Redesigning a minibinder against nitroreductase

The target is nitroreductase: MAEQKNDEFIEPSPEEIVLFTKEHVSQMEQSDGDDVWLLAGMDHVLVHTVGRKSGRMHKVALPFWADENGHRVVVGSFAGAAKHPSWFVNLSDRRANPQLLVRVQHATYWSVPEILEGDEYTKTWSALTADRAYYANYQTRTDRQIPLIRLPETSVIASRG

The starting minibinder is: MSKKERLEEIIIILERQFKRYVKKNPGDFSKEEVKAILDAFDNLLKRVEGNSSDFLSITISEITSLISLKFPGKSLFLFFQ

This is the structural model for those sequences.
Amino acid sequence: MAEQKNDEFIEPSPEEIVLFTKEHVSQMEQSDGDDVWLLAGMDHVLVHTVGRKSGRMHKVALPFWADENGHRVVVGSFAGAAKHPSWFVNLSDRRANPQLLVRVQHATYWSVPEILEGDEYTKTWSALTADRAYYANYQTRTDRQIPLIRLPETSVIASRG
Amino acid sequence: MSKKERLEEIIIILERQFKRYVKKNPGDFSKEEVKAILDAFDNLLKRVEGNSSDFLSITISEITSLISLKFPGKSLFLFFQ
């Protein structure tokens, strides 16, 4: 596998990642175009979560990966940062986030997120990193296990107008 | 932070990452390619720093595509979670 031996690509700070996703979300809200939703050859999703303490809606633009069954998986890598990304922390609070409002390029749907564990995690991580090797590099930079979250379509909502 | 300031900062960050990559991997880009890519980043910055609303037309894909041809699936992933 082509390994990420290239350490001169320094992971962006959490603040830089948040800056990028804020702009990406802004553009997703203004356009249904491939240039926003199929960025760098990867399909993306716009995920809404609710902050447990604030009650505020938070938005994040994430690439998704289709597993062997065609289900969308998002990765809480945060570019290998030591802490989990806030959207993962939020969705883990099932009282505040019993389901998530998820948008793909041409549809909006409710999703009850599935945090992968055990053998399912191991199988999915292996397939993911075989396809997108940089996630393995991110894992080497942190002691936390990078979470994998499936976002199934629980119910479909009308397209964004 | 305004959208204009956010775009400017994103462009600067990506240009810095590109420069760092080239320094560590001098054979991956020709000098002509490096100059062309740096000139393209500079032109994007001029569109953002101008006194017009031209920056509103700058897509995230436009910014990221400057280096994606040489790094399928690699360099831009530093910003993706």

Nothing here is measured in a lab: every structure and every effect on binding is a computed prediction.

1. The first trial puts lysine in place of the binder's Arg20, which rests on target Ile10, and alanine in place of Phe77, which contacts target Met42, Tyr134 and Tyr138. Predicted binding is about equal to that of the starting design, which stays. Lys20 keeps its contact, while Ala77 only grazes target Pro12 and Tyr138, suggesting that the ring is dispensable.

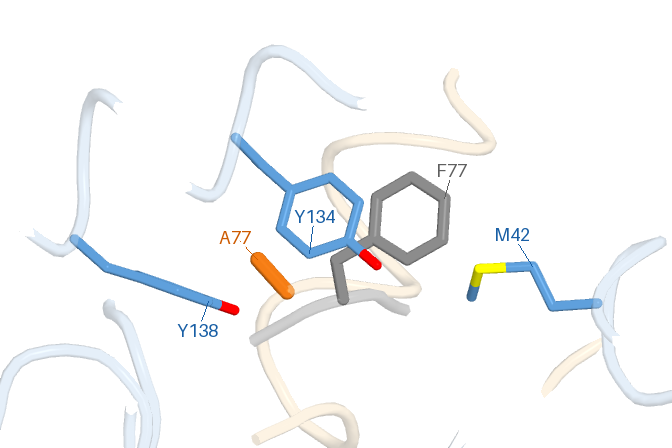
Alanine in place of Phe77, with the old side chain gray, the new one orange, and target Met42, Tyr134 and Tyr138 blue. Only one of the repeated predictions is pictured each time, with dashes for its possible hydrogen bonds; the text goes by what most predictions agree on, which may be fewer bonds.

2. Phenylalanine goes in place of Arg6, which lies against target Leu19 and Lys22 and forms a salt bridge with Glu23. Arginine replaces Gln81, which contacts target Ile17 and Ser77. The variant is predicted to be a far weaker binder. It has no reliable modelled position, so contacts cannot explain the loss.

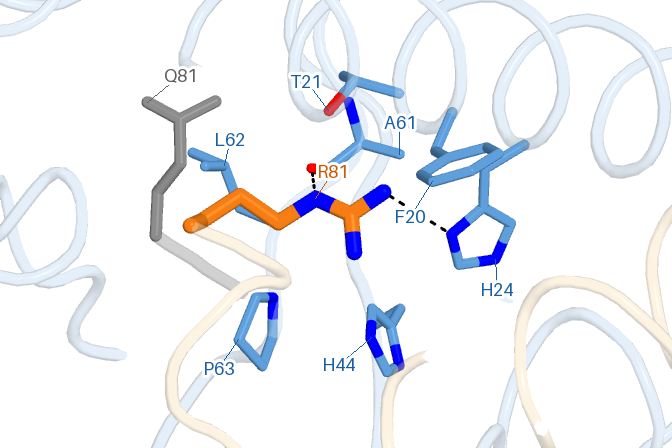
Arginine in place of Gln81, with target Phe20, Thr21, His24, His44 and Pro63.

3. Alanines go in place of Lys3 and Arg6, both paired with target Glu23, and tryptophan in place of Phe79, which sits on target Pro12 and Phe20. Predicted affinity is severely compromised, and the binder's placement becomes uncertain. Lost charge pairing, an oversized ring or both could be responsible.

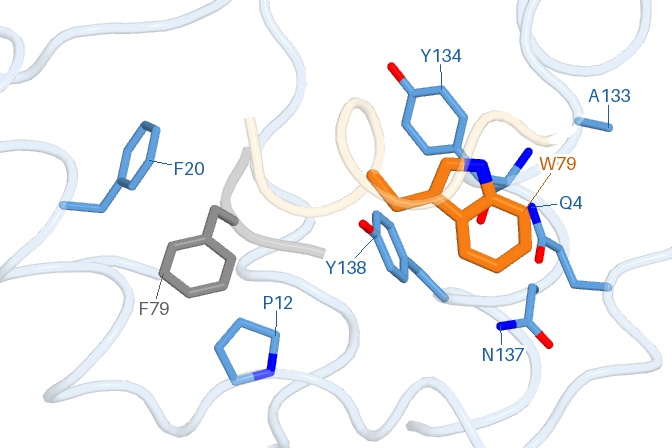
Tryptophan in place of Phe79, overlaid on the earlier design's pose, with target Pro12, Phe20, Tyr134 and Tyr138.

4. Asparagine goes in place of Lys3, the partner of target Glu23, and leucine in place of Phe77, which lies on target Met42 and Tyr134. The computed effect is unfavorable. Asn3 finds no lasting partner, Leu77 only brushes the target, and binder Met1, Leu78 and Phe80 lose contacts. Since alanine is tolerated at position 77, the missing salt bridge is the likelier cause.

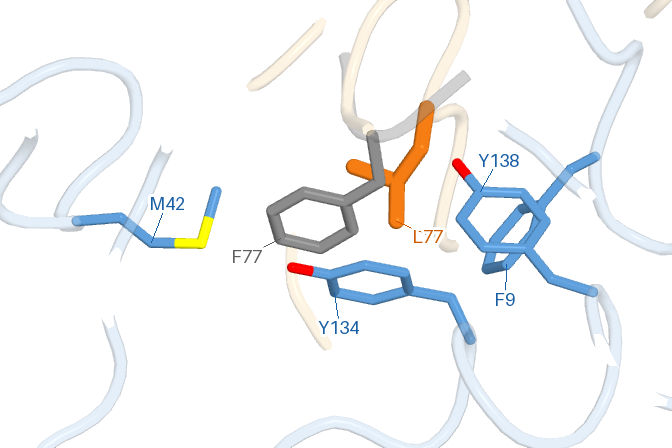
Leucine in place of Phe77, with target Phe9, Met42, Tyr134 and Tyr138.

5. Leucine goes in place of Ile60, which nestles among target Phe20, Glu23, His24 and Leu39, and proline in place of Leu78, which touches target Glu11 and Pro12. The change is predicted to help binding, and both substitutions carry forward. Leu60 keeps the same neighbors and the backbone hydrogen bond to target Gln27. Pro78 hardly reaches the target and binder Phe80 loses some packing, so the contacts do not explain the gain.

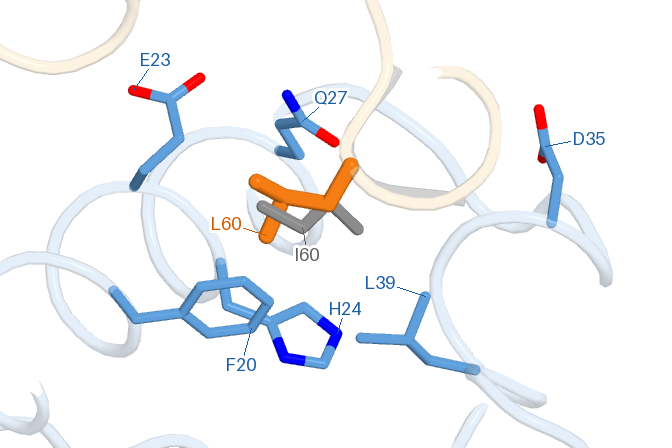
Leucine in place of Ile60, with target Phe20, Glu23, His24, Gln27 and Leu39.

6. Lysine goes in place of Arg20, against target Ile10, and asparagine in place of Pro78, which skims target Tyr138. In the prediction, the pair appears neutral and is not kept. The backbone of Asn78 hydrogen-bonds to target Tyr138, while binder Lys20 and Gln17 let go of target Ile10. These changes may cancel, or each may matter little.

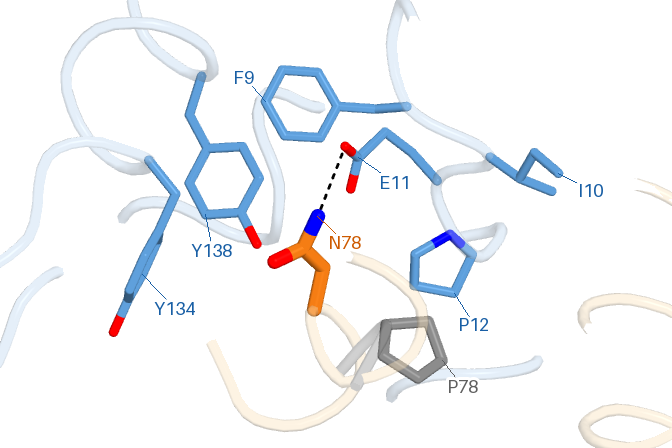
Asparagine in place of Pro78, with target Glu11, Pro12, Tyr134 and Tyr138.

7. Isoleucine returns in place of Leu60, beside target Phe20 and His24, and arginine replaces Ser61, which touches target Asp35. Against the best design so far, predicted binding is far worse, with no dependable arrangement of the complex. Isoleucine is accommodated in the starting design, so suspicion falls on arginine, perhaps too bulky despite the nearby negative charge.

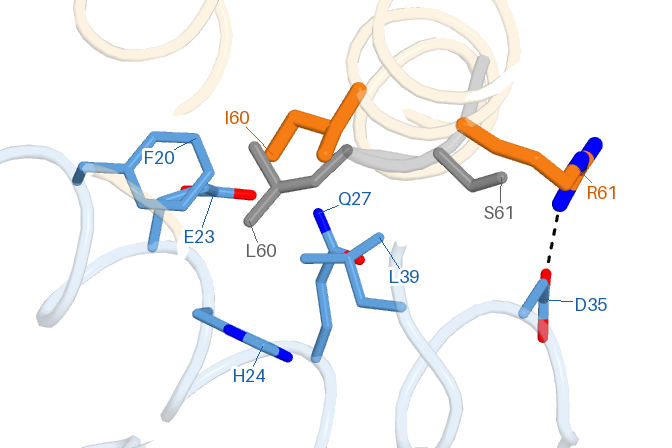
Isoleucine in place of Leu60 and arginine in place of Ser61, with target Phe20, His24, Asp35 and Leu39.

8. Aspartate goes in place of Tyr21, isoleucine in place of Phe77, and leucine in place of Phe80. At this stage Tyr21 grazes target Asn6 and Glu8, Phe77 rests on target Phe20, and Phe80 just reaches target Tyr138. The variant is predicted to be a stronger binder and becomes the best design so far. Leu80 settles against target Phe20, Leu39 and Met42, Ile77 meets target Tyr134, and Asp21 makes little contact. Binder Leu76 and Gln81 also gain contacts. Aliphatic side chains may fit this hydrophobic patch better than rings, though no single substitution can take the credit.

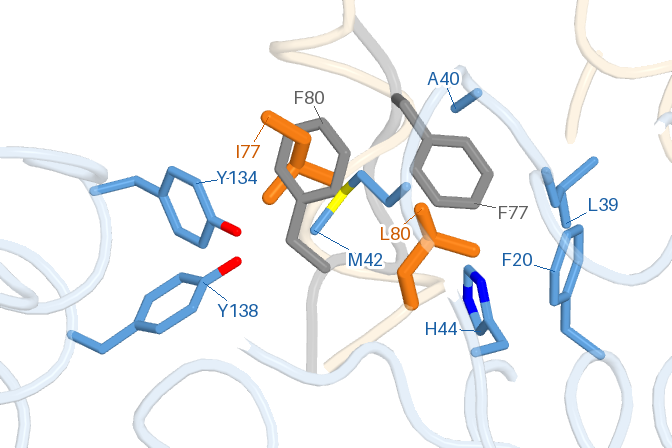
Leucine in place of Phe80 and isoleucine in place of Phe77, with target Phe20, Leu39, Met42 and Tyr134.

9. Leucine goes in place of Arg6, arginine in place of Leu60, and valine in place of Thr64. Arg6 pairs with target Glu23, and the other two press on target Phe20. Expected affinity falls sharply, and no trustworthy complex emerges. Removing a salt bridge and pushing a charge into a largely nonpolar site are both plausible causes.

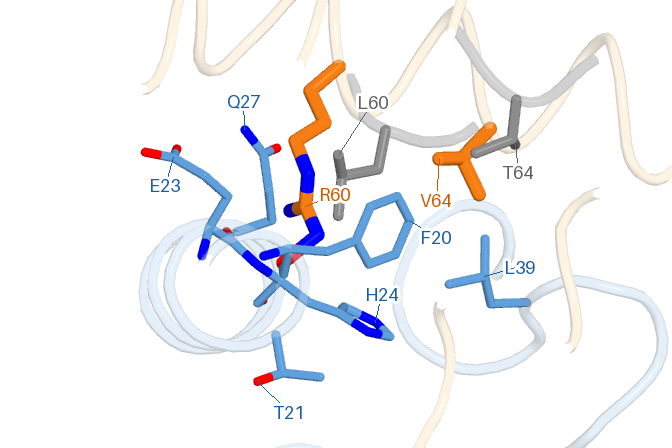
Arginine in place of Leu60 and valine in place of Thr64, with target Phe20, Glu23, His24, Gln27 and Leu39.

10. Asparagine goes in place of Lys3, valine in place of Phe79, and phenylalanine in place of Leu80. Lys3 bridges to target Glu23, while the other two help cover target Phe20. The computed effect is strongly unfavorable. The binder cannot be placed with confidence, leaving open whether lost charge or altered packing matters more.

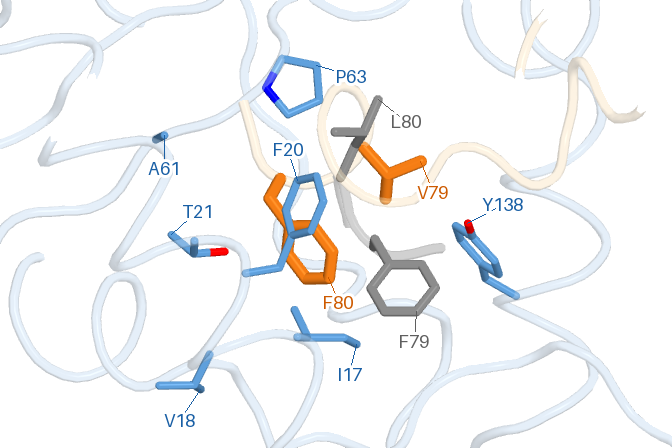
Phenylalanine in place of Leu80 and valine in place of Phe79, overlaid on the earlier design's pose, with target Ile17, Phe20, Pro63 and Tyr138.

11. Leucine goes in place of Lys74, which has no consistent contact with the target. The change is predicted to be neutral and is not kept. Leu74 does lean on target Phe9, but this extra hydrophobic contact seems to add little.

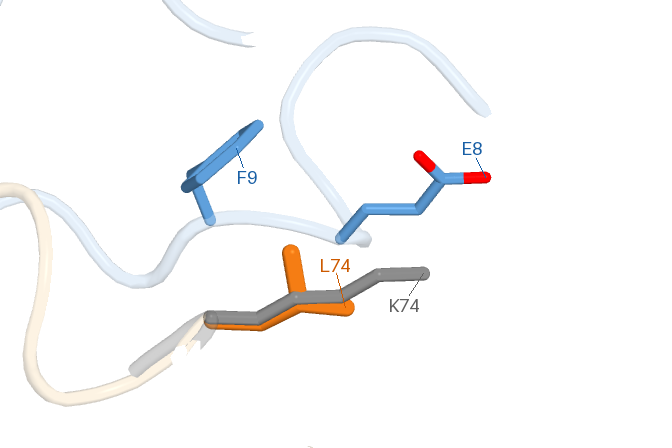
Leucine in place of Lys74, with target Glu8 and Phe9.

12. Histidine goes in place of Arg6, the partner of target Glu23, and valine in place of Thr59, which skims target Gln27 and Asp35. Phenylalanine replaces Leu80, which sits on target Phe20, Leu39 and Met42. Together they appear to compromise predicted binding severely, leaving no reliable contacts to inspect. Histidine, shorter and mostly uncharged, is probably a poor stand-in for arginine, but the other substitutions may contribute.

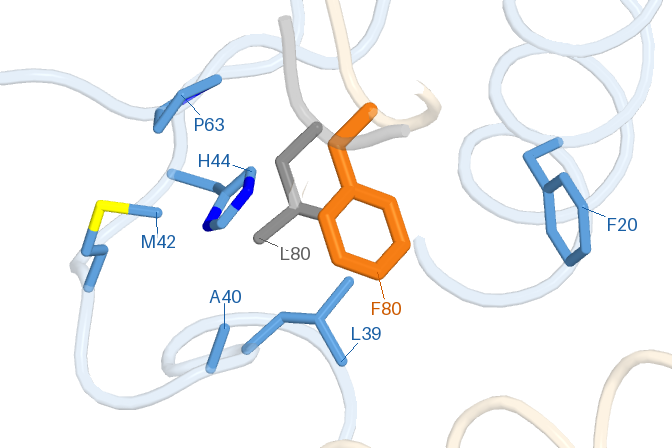
Phenylalanine in place of Leu80, with target Phe20, Leu39, Ala40, Met42, His44 and Pro63.

13. Asparagine goes in place of Lys3, leucine in place of Asp21, and tyrosine in place of Phe79. On the target, the old residues respectively pair with Glu23, graze Ile10, and cover Pro12 and Phe20. Predicted binding is worse than for the best design so far. Tyr79 keeps the ring's contacts and Leu21 remains marginal, but Asn3 only brushes the target, and binder Leu76 and Gln81 lose contacts. The lost salt bridge is again a reasonable suspect.

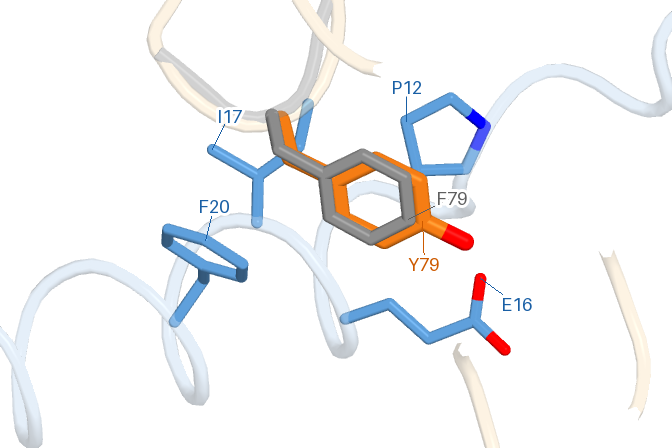
Tyrosine in place of Phe79, with target Pro12, Glu16, Ile17 and Phe20.

14. Arginine goes in place of Lys24, which sits on the binder's first helix and scarcely reaches target Glu8. The variant is predicted to bind more strongly and is carried forward. Arg24 forms a salt bridge with target Glu11 and a hydrogen bond to the backbone of target Asp7, although binder Gln17 and Leu76 lose some packing. With charge unchanged, the gain probably comes from arginine's longer reach and its several hydrogen bond donors.

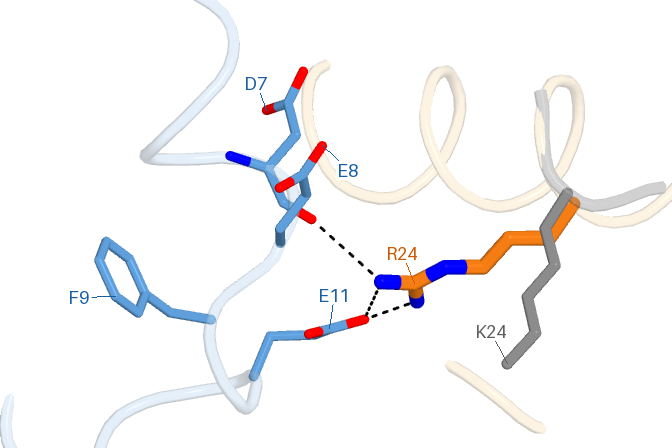
Arginine in place of Lys24, with target Asp7, Glu8, Phe9 and Glu11.

15. Asparagine goes in place of Ser61, which meets target Asp35 from the binder's third helix. Modelled affinity is reduced. Asn61 keeps that contact and binder Leu76 gains packing, but binder Leu60 and Leu80 both come away from target Leu39. A larger side chain here may unsettle its neighbors, which would also fit the arginine result in trial 7.

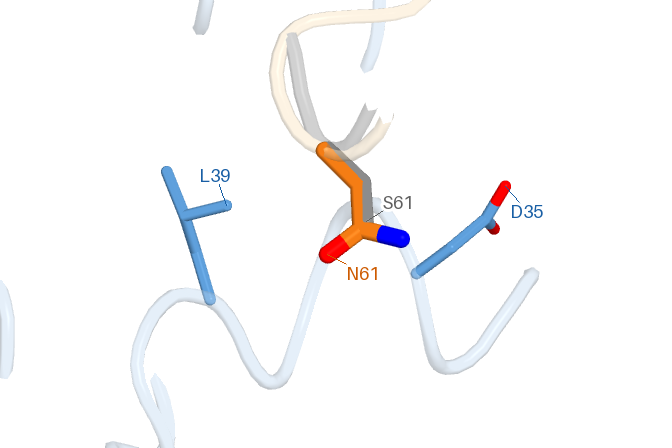
Asparagine in place of Ser61, with target Asp35 and Leu39.

16. Tyrosine goes in place of Leu14 and arginine in place of Gln17, which lightly touch target Phe20 and Glu11, respectively. The predicted effect is unfavorable. Tyr14 now rests on target Phe20, and Arg17 hydrogen-bonds to the backbone of target Ile10. However, binder Met1, Arg16 and Arg20 lose their respective contacts with target Leu19, Glu16 and Asp7. The local gains may cost the first helix its overall fit.

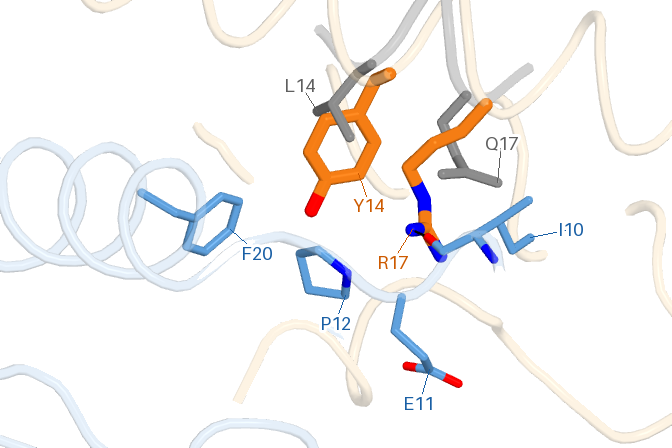
Arginine in place of Gln17 and tyrosine in place of Leu14, with target Ile10, Glu11, Pro12 and Phe20.

The best design overall comes from trial 14 and is predicted to bind far better than the start, with a confidently modelled interface. It carries Asp21, Arg24, Leu60, Ile77, Pro78 and Leu80.

Its sequence is: MSKKERLEEIIIILERQFKRDVKRNPGDFSKEEVKAILDAFDNLLKRVEGNSSDFLSITLSEITSLISLKFPGKSLIPFLQ

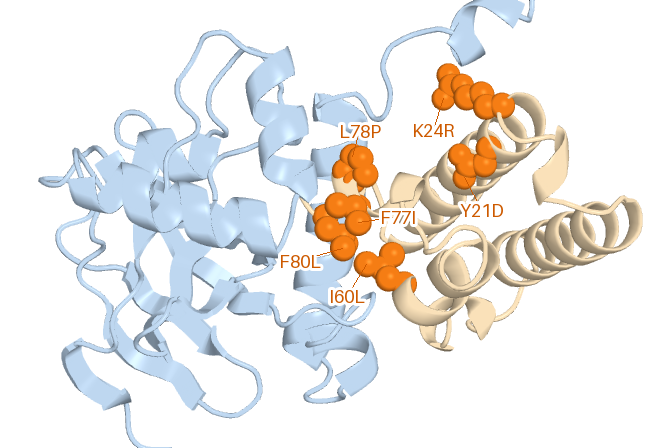
The final complex, with the target pale blue, the binder pale orange, and side chains that differ from the start as orange spheres.

The predictions favor a binder that surrounds target Phe20 and the nearby hydrophobic surface with well-fitted, mostly nonpolar side chains. Binder Ile10, Leu60, Thr64, Phe79 and Leu80 do this job, while Ile77 covers target Tyr134. Phenylalanine is favored at position 79 and leucine at 60 and 80, though all were tested only alongside other substitutions. Position 77 needs no ring, and position 61, beside target Asp35, does best with a small serine.

They also favor positive charges along the binder's first helix: Lys3 and Arg6 facing target Glu23, and Arg24 reaching target Glu11 and the Asp7 backbone. Arg24 has the cleanest evidence, while every combination that removes Lys3 or Arg6 is predicted to bind worse. The things to avoid are stripping those charges, enlarging position 61, probably placing a charge at 60, and adding bulk at 14 and 17 together, where new contacts come at the expense of existing ones.